Scientist: The target is methylated-DNA--protein-cysteine methyltransferase from Actinomycetota.

Target sequence: MRVQSLAVPQATICLSAFTSPLGPMTLAAATGEGLPEGGAVVGTWFDGQRHDRAGLTSDARPVAPGAADEPPVLAQARAWLERYFDGEDPGPTPGLAVAGTDFQQRVWERLRTIPRGQTTTYGRIAADLAAATGRPASARAVGVAVGRNPVSVLVPCHRVIRANGALTGYAGGPERKAALLRLEGFVVLV

Starting nanobody, numbered sequentially along its chain: QVQLVESGGGMVQPGGSLRLSCAASGFTFSDGNMSWVRRAPGKGPEWVSTIDGGTGITSYAESVEGRFTISRDNAKNTLYLQMNSLKPEDTALYYCAKIEARSIGSIKDYWGQGTQVTVSS

The predicted pose of the binder on its target:
Amino acid sequence: MRVQSLAVPQATICLSAFTSPLGPMTLAAATGEGLPEGGAVVGTWFDGQRHDRAGLTSDARPVAPGAADEPPVLAQARAWLERYFDGEDPGPTPGLAVAGTDFQQRVWERLRTIPRGQTTTYGRIAADLAAATGRPASARAVGVAVGRNPVSVLVPCHRVIRANGALTGYAGGPERKAALLRLEGFVVLV
Amino acid sequence: QVQLVESGGGMVQPGGSLRLSCAASGFTFSDGNMSWVRRAPGKGPEWVSTIDGGTGITSYAESVEGRFTISRDNAKNTLYLQMNSLKPEDTALYYCAKIEARSIGSIKDYWGQGTQVTVSS
Repeated sequence: MRVQSLAVPQATICLSAFTSPLGPMTLAAATGEGLPEGGAVVGTWFDGQRHDRAGLTSDARPVAPGAADEPPVLAQARAWLERYFDGEDPGPTPGLAVAGTDFQQRVWERLRTIPRGQTTTYGRIAADLAAATGRPASARAVGVAVGRNPVSVLVPCHRVIRANGALTGYAGGPERKAALLRLEGFVVLV
Repeated sequence: QVQLVESGGGMVQPGGSLRLSCAASGFTFSDGNMSWVRRAPGKGPEWVSTIDGGTGITSYAESVEGRFTISRDNAKNTLYLQMNSLKPEDTALYYCAKIEARSIGSIKDYWGQGTQVTVSS
């Protein structure tokens, strides 16, 4: 479920750290009225990636992983990521509440349907969106939206490749994109 | 332990067809993805196609979609690539490949030695 958590001034944003095998990550959740009990994830980022923490205000509050004041949804996201990086298919993500334009939200929802170990292309996503909305969409516009995904790994933008198979365009860098795809069993050429 | 052996390459005229085979051993064949990758003369490797072992979902590079078909026969532990409407640009050494991954720190790539496909008049 998507909510306007980043546009609602009463939402509290908490950050907690996660040490991944591909480098440190920051997990963010919103809590407050209009959000699920336990909160909703508003972002996950590899520290220092492109668009790291985009859209968060300066009053986001760090909390220690596992602390009593950590929103339960962050503990759930951390557990999901632990299973994922252990080579498992962890199943559904915790609830997400990400802000973005209507076009971005449609792209990100389409990303969530790409199965583990499979890929699609920017052009195929564009064609799917054009068919669903009746409005043209371009592979380049899709690529910009994919690169702005605020929920790294949980929303699997790493599963989108160019028509020629190139791995460019991942906010976490091509080395991380290759590692994620290989962990999922997809052959990536290095 | 893991072995992948490609066969079925050869010379063919443009528009022709070939079927490549990859005999696999040393793992549970139905587990995980298997892929075809090709390397044209003087170029880097290019991913061609993947089949998911569990779901059977297939995917293709755009350059071959509609002309090539990946399939598998679990009883024979064999991966196939049916190549139709071949073009000179399909000339390459074709490899089958498999990734075994348990974690980021435990990922192994397996490749065969390849089988040559040459498309020329």

All structures and binding outcomes here are predictions from modelled complexes of target and binder, not measurements.

Step 1 is A97->Q in the binder's CDR3. Is this variant predicted to bind more poorly than the starting design?

Colleague: Yes, far more poorly. Binder A97 only grazes target V187, and with glutamine there the binder has no reliable placement. A longer, polar side chain probably fits badly beside that hydrophobic valine. Alanine stays.

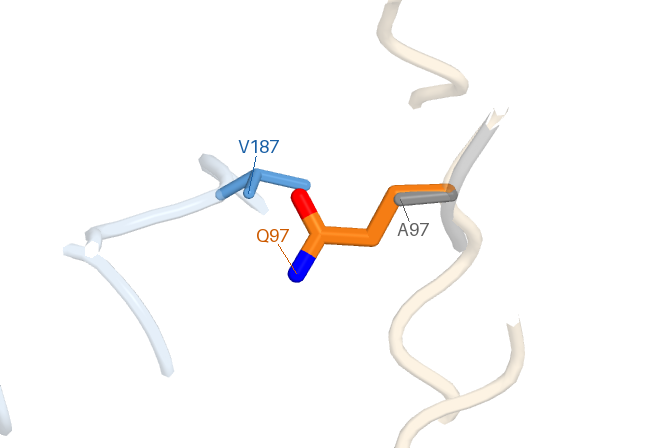
A97->Q near target V187, overlaid on the earlier design's pose, with the old side chain gray, the new one orange and target residues blue. Each close-up shows one of several predicted models, with close polar atoms joined by dashes; only those that persist from model to model count as bonds in the text.

Scientist: Step 2 pairs T58->L in CDR2 with R102->F in CDR3. Is that affinity-enhancing, affinity-reducing or affinity-neutral?

Colleague: Strongly affinity-reducing, by prediction, so neither is kept. Binder T58 brushes target Q118, and binder R102 forms a backbone-to-backbone hydrogen bond with target G87. The variant's pose is too uncertain to read contacts from. Two hydrophobic replacements may suit these polar positions poorly, but their effects cannot be separated.

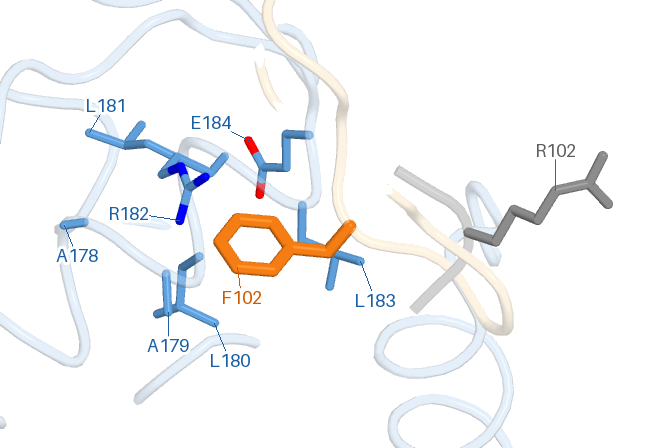
R102->F overlaid on the earlier design's pose, with target residues A178 through E184.

Scientist: How do you rate step 3, I57->S in CDR2 with A101->M in CDR3?

Colleague: Most likely very harmful to predicted binding, and both are dropped. Binder I57 rests against target P115 and Q118, and binder A101 against target L183. No dependable complex emerges after the change. Serine would give up nonpolar surface and methionine might crowd a spot that suits alanine, so either could be responsible.

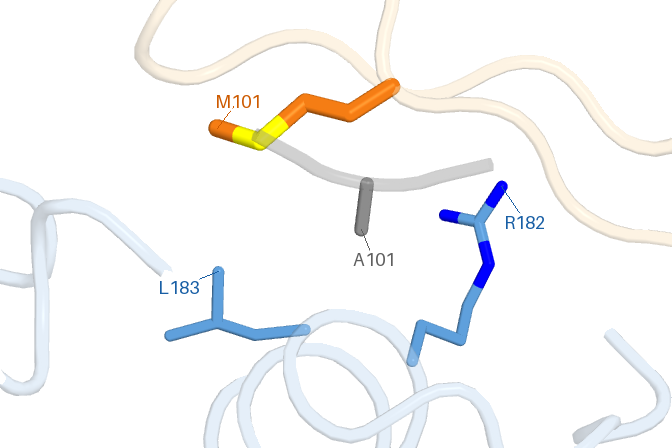
A101->M overlaid on the earlier design's pose, with target R182 and L183.

Scientist: Step 4 is T58->S alone. Is it expected to bind more poorly than the best design so far?

Colleague: No, it is predicted to bind more strongly, and it is carried forward. Like threonine, serine only skims target Q118, but neighbouring binder S59 gains a backbone hydrogen bond to that glutamine. Removing threonine's methyl group may let this stretch of the binder settle against the target loop.

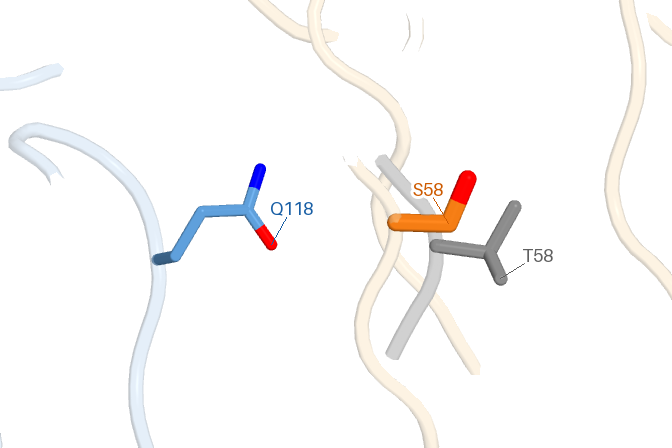
T58->S beside target Q118.

Scientist: How would you categorise step 5, I57->K?

Colleague: As sharply reducing predicted affinity. Binder I57 lies against target P115 and Q118, and its backbone now hydrogen-bonds to Q118. With lysine, no trustworthy pose is found. Together with the serine variant, this suggests that the proline's nonpolar ring favors a hydrophobic partner over a polar or charged one. Isoleucine stays.

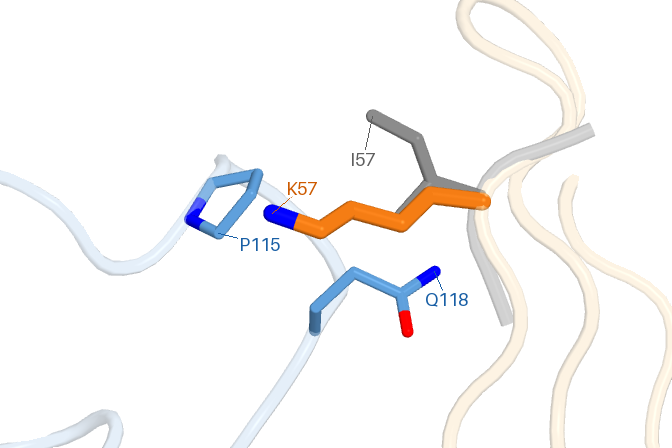
I57->K overlaid on the earlier design's pose, with target P115 and Q118.

Scientist: Rate step 6, G105->N with S106->D, both in CDR3.

Colleague: Beneficial, according to the prediction, and both join S58 in the best design so far. Neither original residue touches the target consistently. Afterwards binder N105 just reaches target P21, while D106 still has no lasting contact.

The main gains are among their neighbours. Binder S103 now leans on target D86, binder I104 makes a backbone-to-backbone hydrogen bond with target F85, and binder I107 meets target L183. The pair may steady the loop in a shape that fits these target helices, although neither mutation can be credited alone.

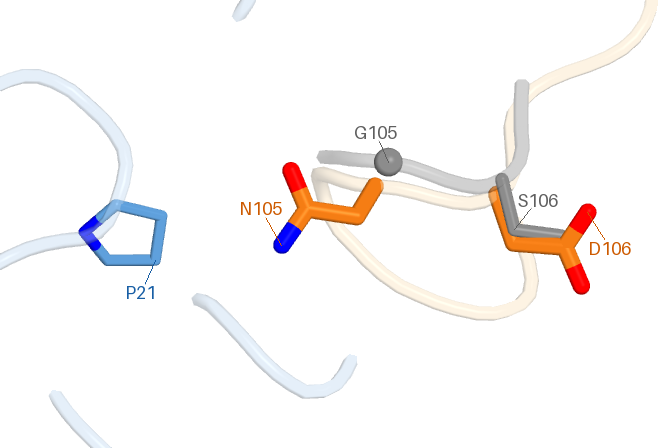
G105->N and S106->D with target P21.

Scientist: Step 7 combines S35->Y in CDR1 with A97->Y. Does modelled binding fall below that of the best design so far?

Colleague: Yes, far below, so neither is adopted. Binder S35 sits against target V187, which binder A97 also lightly touches. With two tyrosines the binder cannot be placed with confidence. There is probably too little room around that valine for one or both aromatic rings.

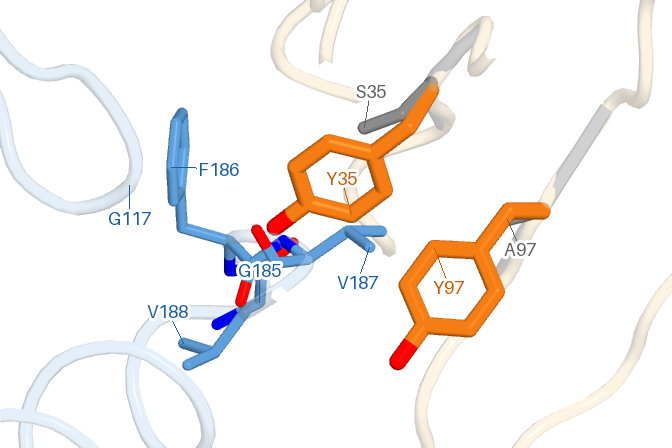
S35->Y and A97->Y overlaid on the earlier design's pose, with target G117 and G185 through V188.

Scientist: Which category fits step 8, I107->V with D109->N in CDR3: enhancing, reducing or neutral?

Colleague: Reducing, with plainly weaker predicted binding, so both are left behind. Binder I107 touches target R182 and L183, whereas the shorter valine reaches only R182. Binder D109 forms a salt bridge with that same arginine, while uncharged asparagine holds no steady contact. The lost hydrophobic contact and the lost charge pair could each contribute.

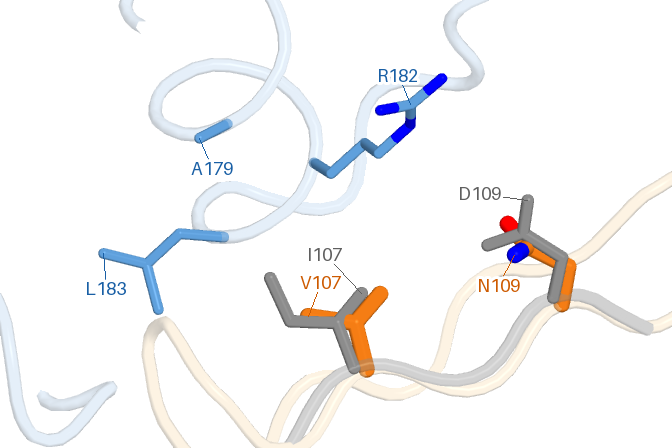
I107->V and D109->N with target A179, R182 and L183.

Scientist: What is your rating of step 9, S58->T with I99->V in CDR3?

Colleague: Most likely neutral for predicted binding, so the best design so far keeps S58 and I99. Either residue at binder position 58 makes only glancing contact with target Q118. Valine at 99 preserves isoleucine's contacts with target R182, G185 and V187, suggesting that a slightly smaller branched side chain can serve. Elsewhere, binder T50 loses its contact with target F186. The contacts do not explain why that loss, along with undoing step 4, carries no clear cost.

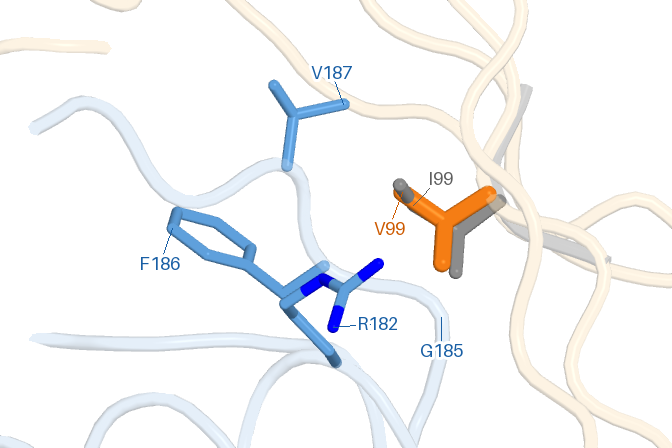
I99->V with target R182, G185, F186 and V187.

Scientist: Step 10 is I99->Y. Is it predicted to bind less well than the best design so far?

Colleague: Yes, much less well, and isoleucine stays. Tyrosine still touches target R182 and V187, exchanges target G185 for F186, and adds a hydrogen bond to the backbone of target V188. However, the salt bridge between binder D109 and target R182 disappears. The large ring seems to disturb its surroundings more than a new hydrogen bond can repay.

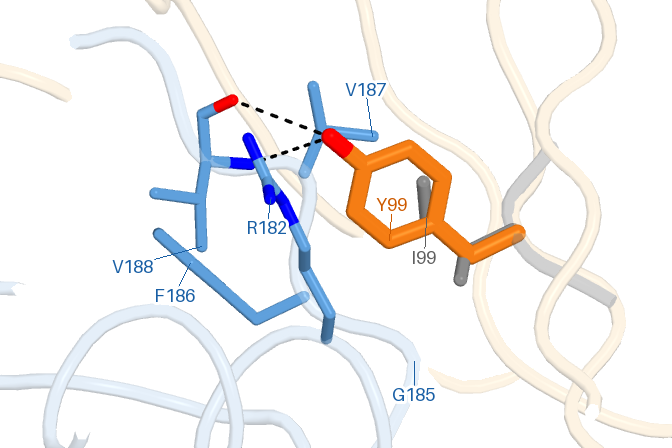
I99->Y with target R182 and G185 through V188.

Scientist: Categorise step 11, S103->Y in CDR3.

Colleague: Affinity-reducing in the prediction, so serine remains. Both side chains lie against target D86, but in the variant binder I99 no longer contacts target R182. The extra bulk may shift CDR3 enough to loosen another part of the loop.

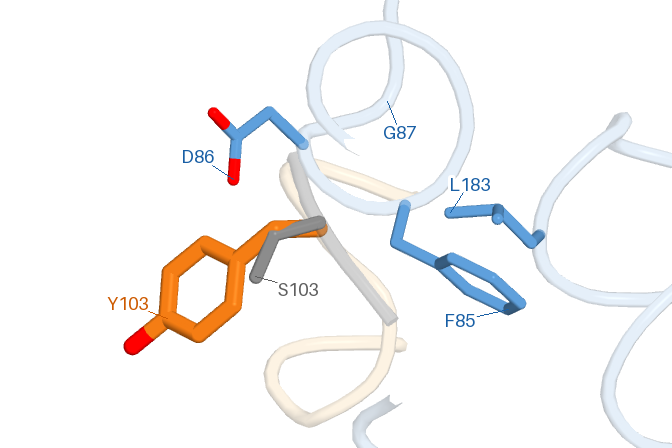
S103->Y with target F85, D86, G87 and L183.

Scientist: How does step 12, D109->E, rate as a modification?

Colleague: Neutral, most likely, as computed binding is comparable. Glutamate keeps the salt bridge to target R182, and its longer side chain also rests against the arginine. That added contact brings no evident benefit, which suggests that negative charge matters more here than length. D109 is retained.

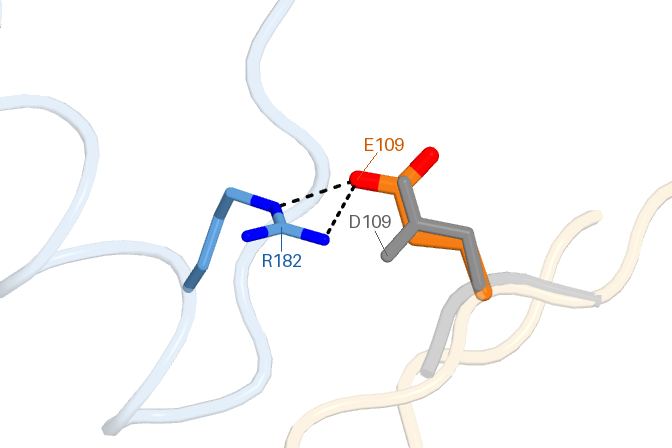
D109->E beside target R182.

Scientist: Step 13 brings T50->L in CDR2 together with I99->Q. Is modelled binding poorer than for the best design so far?

Colleague: Yes, by a wide margin, and neither is kept. Leucine at binder position 50 contacts target F186, as threonine does. Glutamine at 99 keeps target R182 and V187, loses G185, and hydrogen-bonds to the backbone of target F186. Burying a polar amide where isoleucine fits may cost more than that bond returns, though the leucine could share the blame.

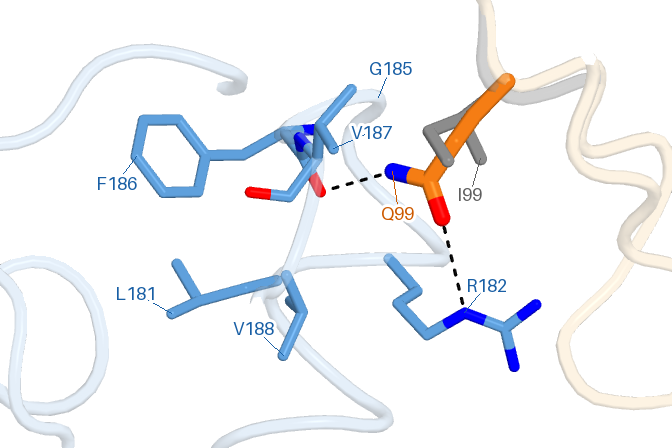
I99->Q with target L181, R182 and G185 through V188.

Scientist: Step 14 is E100->I with R102->K, both in CDR3. Enhancing, reducing or neutral?

Colleague: Enhancing, in predicted affinity, and both are carried forward. Binder position 100 has no persistent target contact as either glutamate or isoleucine. Binder R102 by now only brushes target D86 and G87, and lysine does the same. The contacts therefore leave the gain unexplained. Removing a negative charge or altering the loop's preferred shape might help, but neither mutation is tested alone.

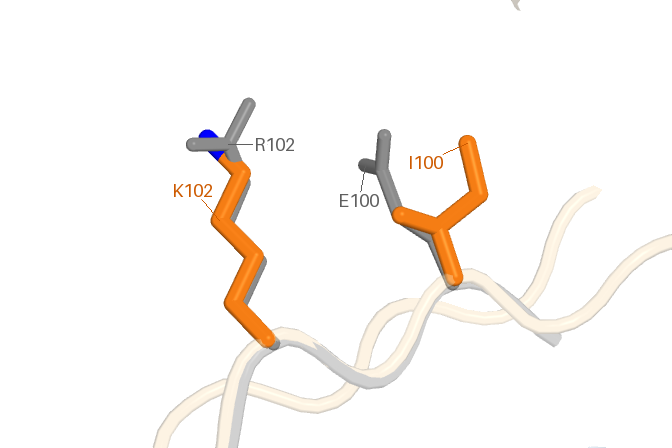
E100->I and R102->K, with no target residue close enough to be drawn.

Scientist: How would you rate step 15, S35->I with A97->Y?

Colleague: Most likely very harmful to predicted binding, so both are set aside. Binder S35 contacts target V187 and binder A97 grazes it, while the variant yields no credible pose. Every variant that enlarges position 97 fares badly, consistent with a tight space. Position 35 changes only alongside it, so its own tolerance remains unknown.

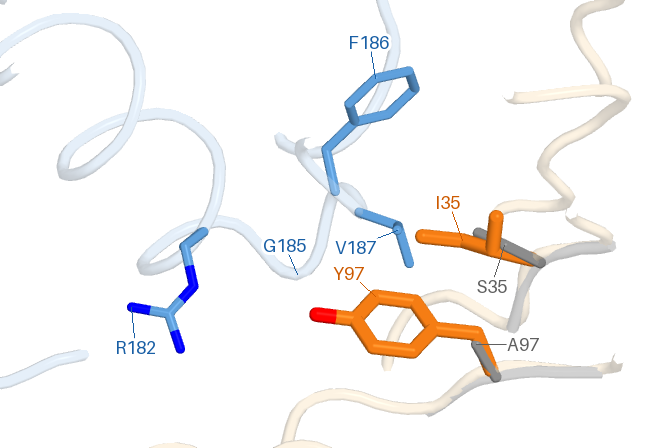
S35->I and A97->Y overlaid on the earlier design's pose, with target R182, G185, F186 and V187.

Scientist: Which design ranks highest overall?

Colleague: The one from step 14, carrying T58->S, E100->I, R102->K, G105->N and S106->D. It is predicted to bind far better than the starting design, and its interface is modelled with confidence.

Its sequence: QVQLVESGGGMVQPGGSLRLSCAASGFTFSDGNMSWVRRAPGKGPEWVSTIDGGTGISSYAESVEGRFTISRDNAKNTLYLQMNSLKPEDTALYYCAKIIAKSINDIKDYWGQGTQVTVSS

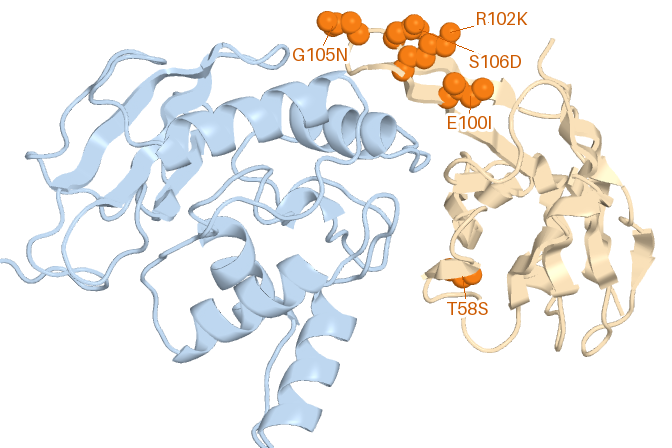
The whole final complex, with the target pale blue, the binder pale orange and side chains that differ from the start as orange spheres.

Scientist: What does this target want from a binder?

Colleague: The predictions favor close hydrophobic packing along the target's stretch from R182 to L189. Binder position 99 suits a branched aliphatic residue, isoleucine or apparently valine, against target R182, G185 and V187. Binder A101 and I107 cover target L183, and an acidic residue at 109, aspartate or glutamate, pairs with target R182.

Several contacts come from positions that are never varied. Binder I104 nestles among target P21, L22, F85, A179 and L183. Binder W47 meets target F186, and binder V37, P45 and W111 gather around target L189. Among the polar contacts, binder N33 hydrogen-bonds to the target backbone at G117 and G185, binder E62 to target T121, and binder E65 forms a salt bridge with target R124.

In CDR2, the predictions favor hydrophobic I57 against target P115, with backbone hydrogen bonds from binder I57 and S59 to target Q118 and a small hydroxyl residue at 58. In CDR3, they favor N105 with D106 and I100 with K102, pairs that hardly touch the target and probably act indirectly.

They disfavor enlarging binder A97, placing tyrosine at 99 or 103, and putting lysine at 57. With less certainty, because the mutations come in pairs, they also argue against glutamine at 99 and against shortening 107 while removing the charge at 109.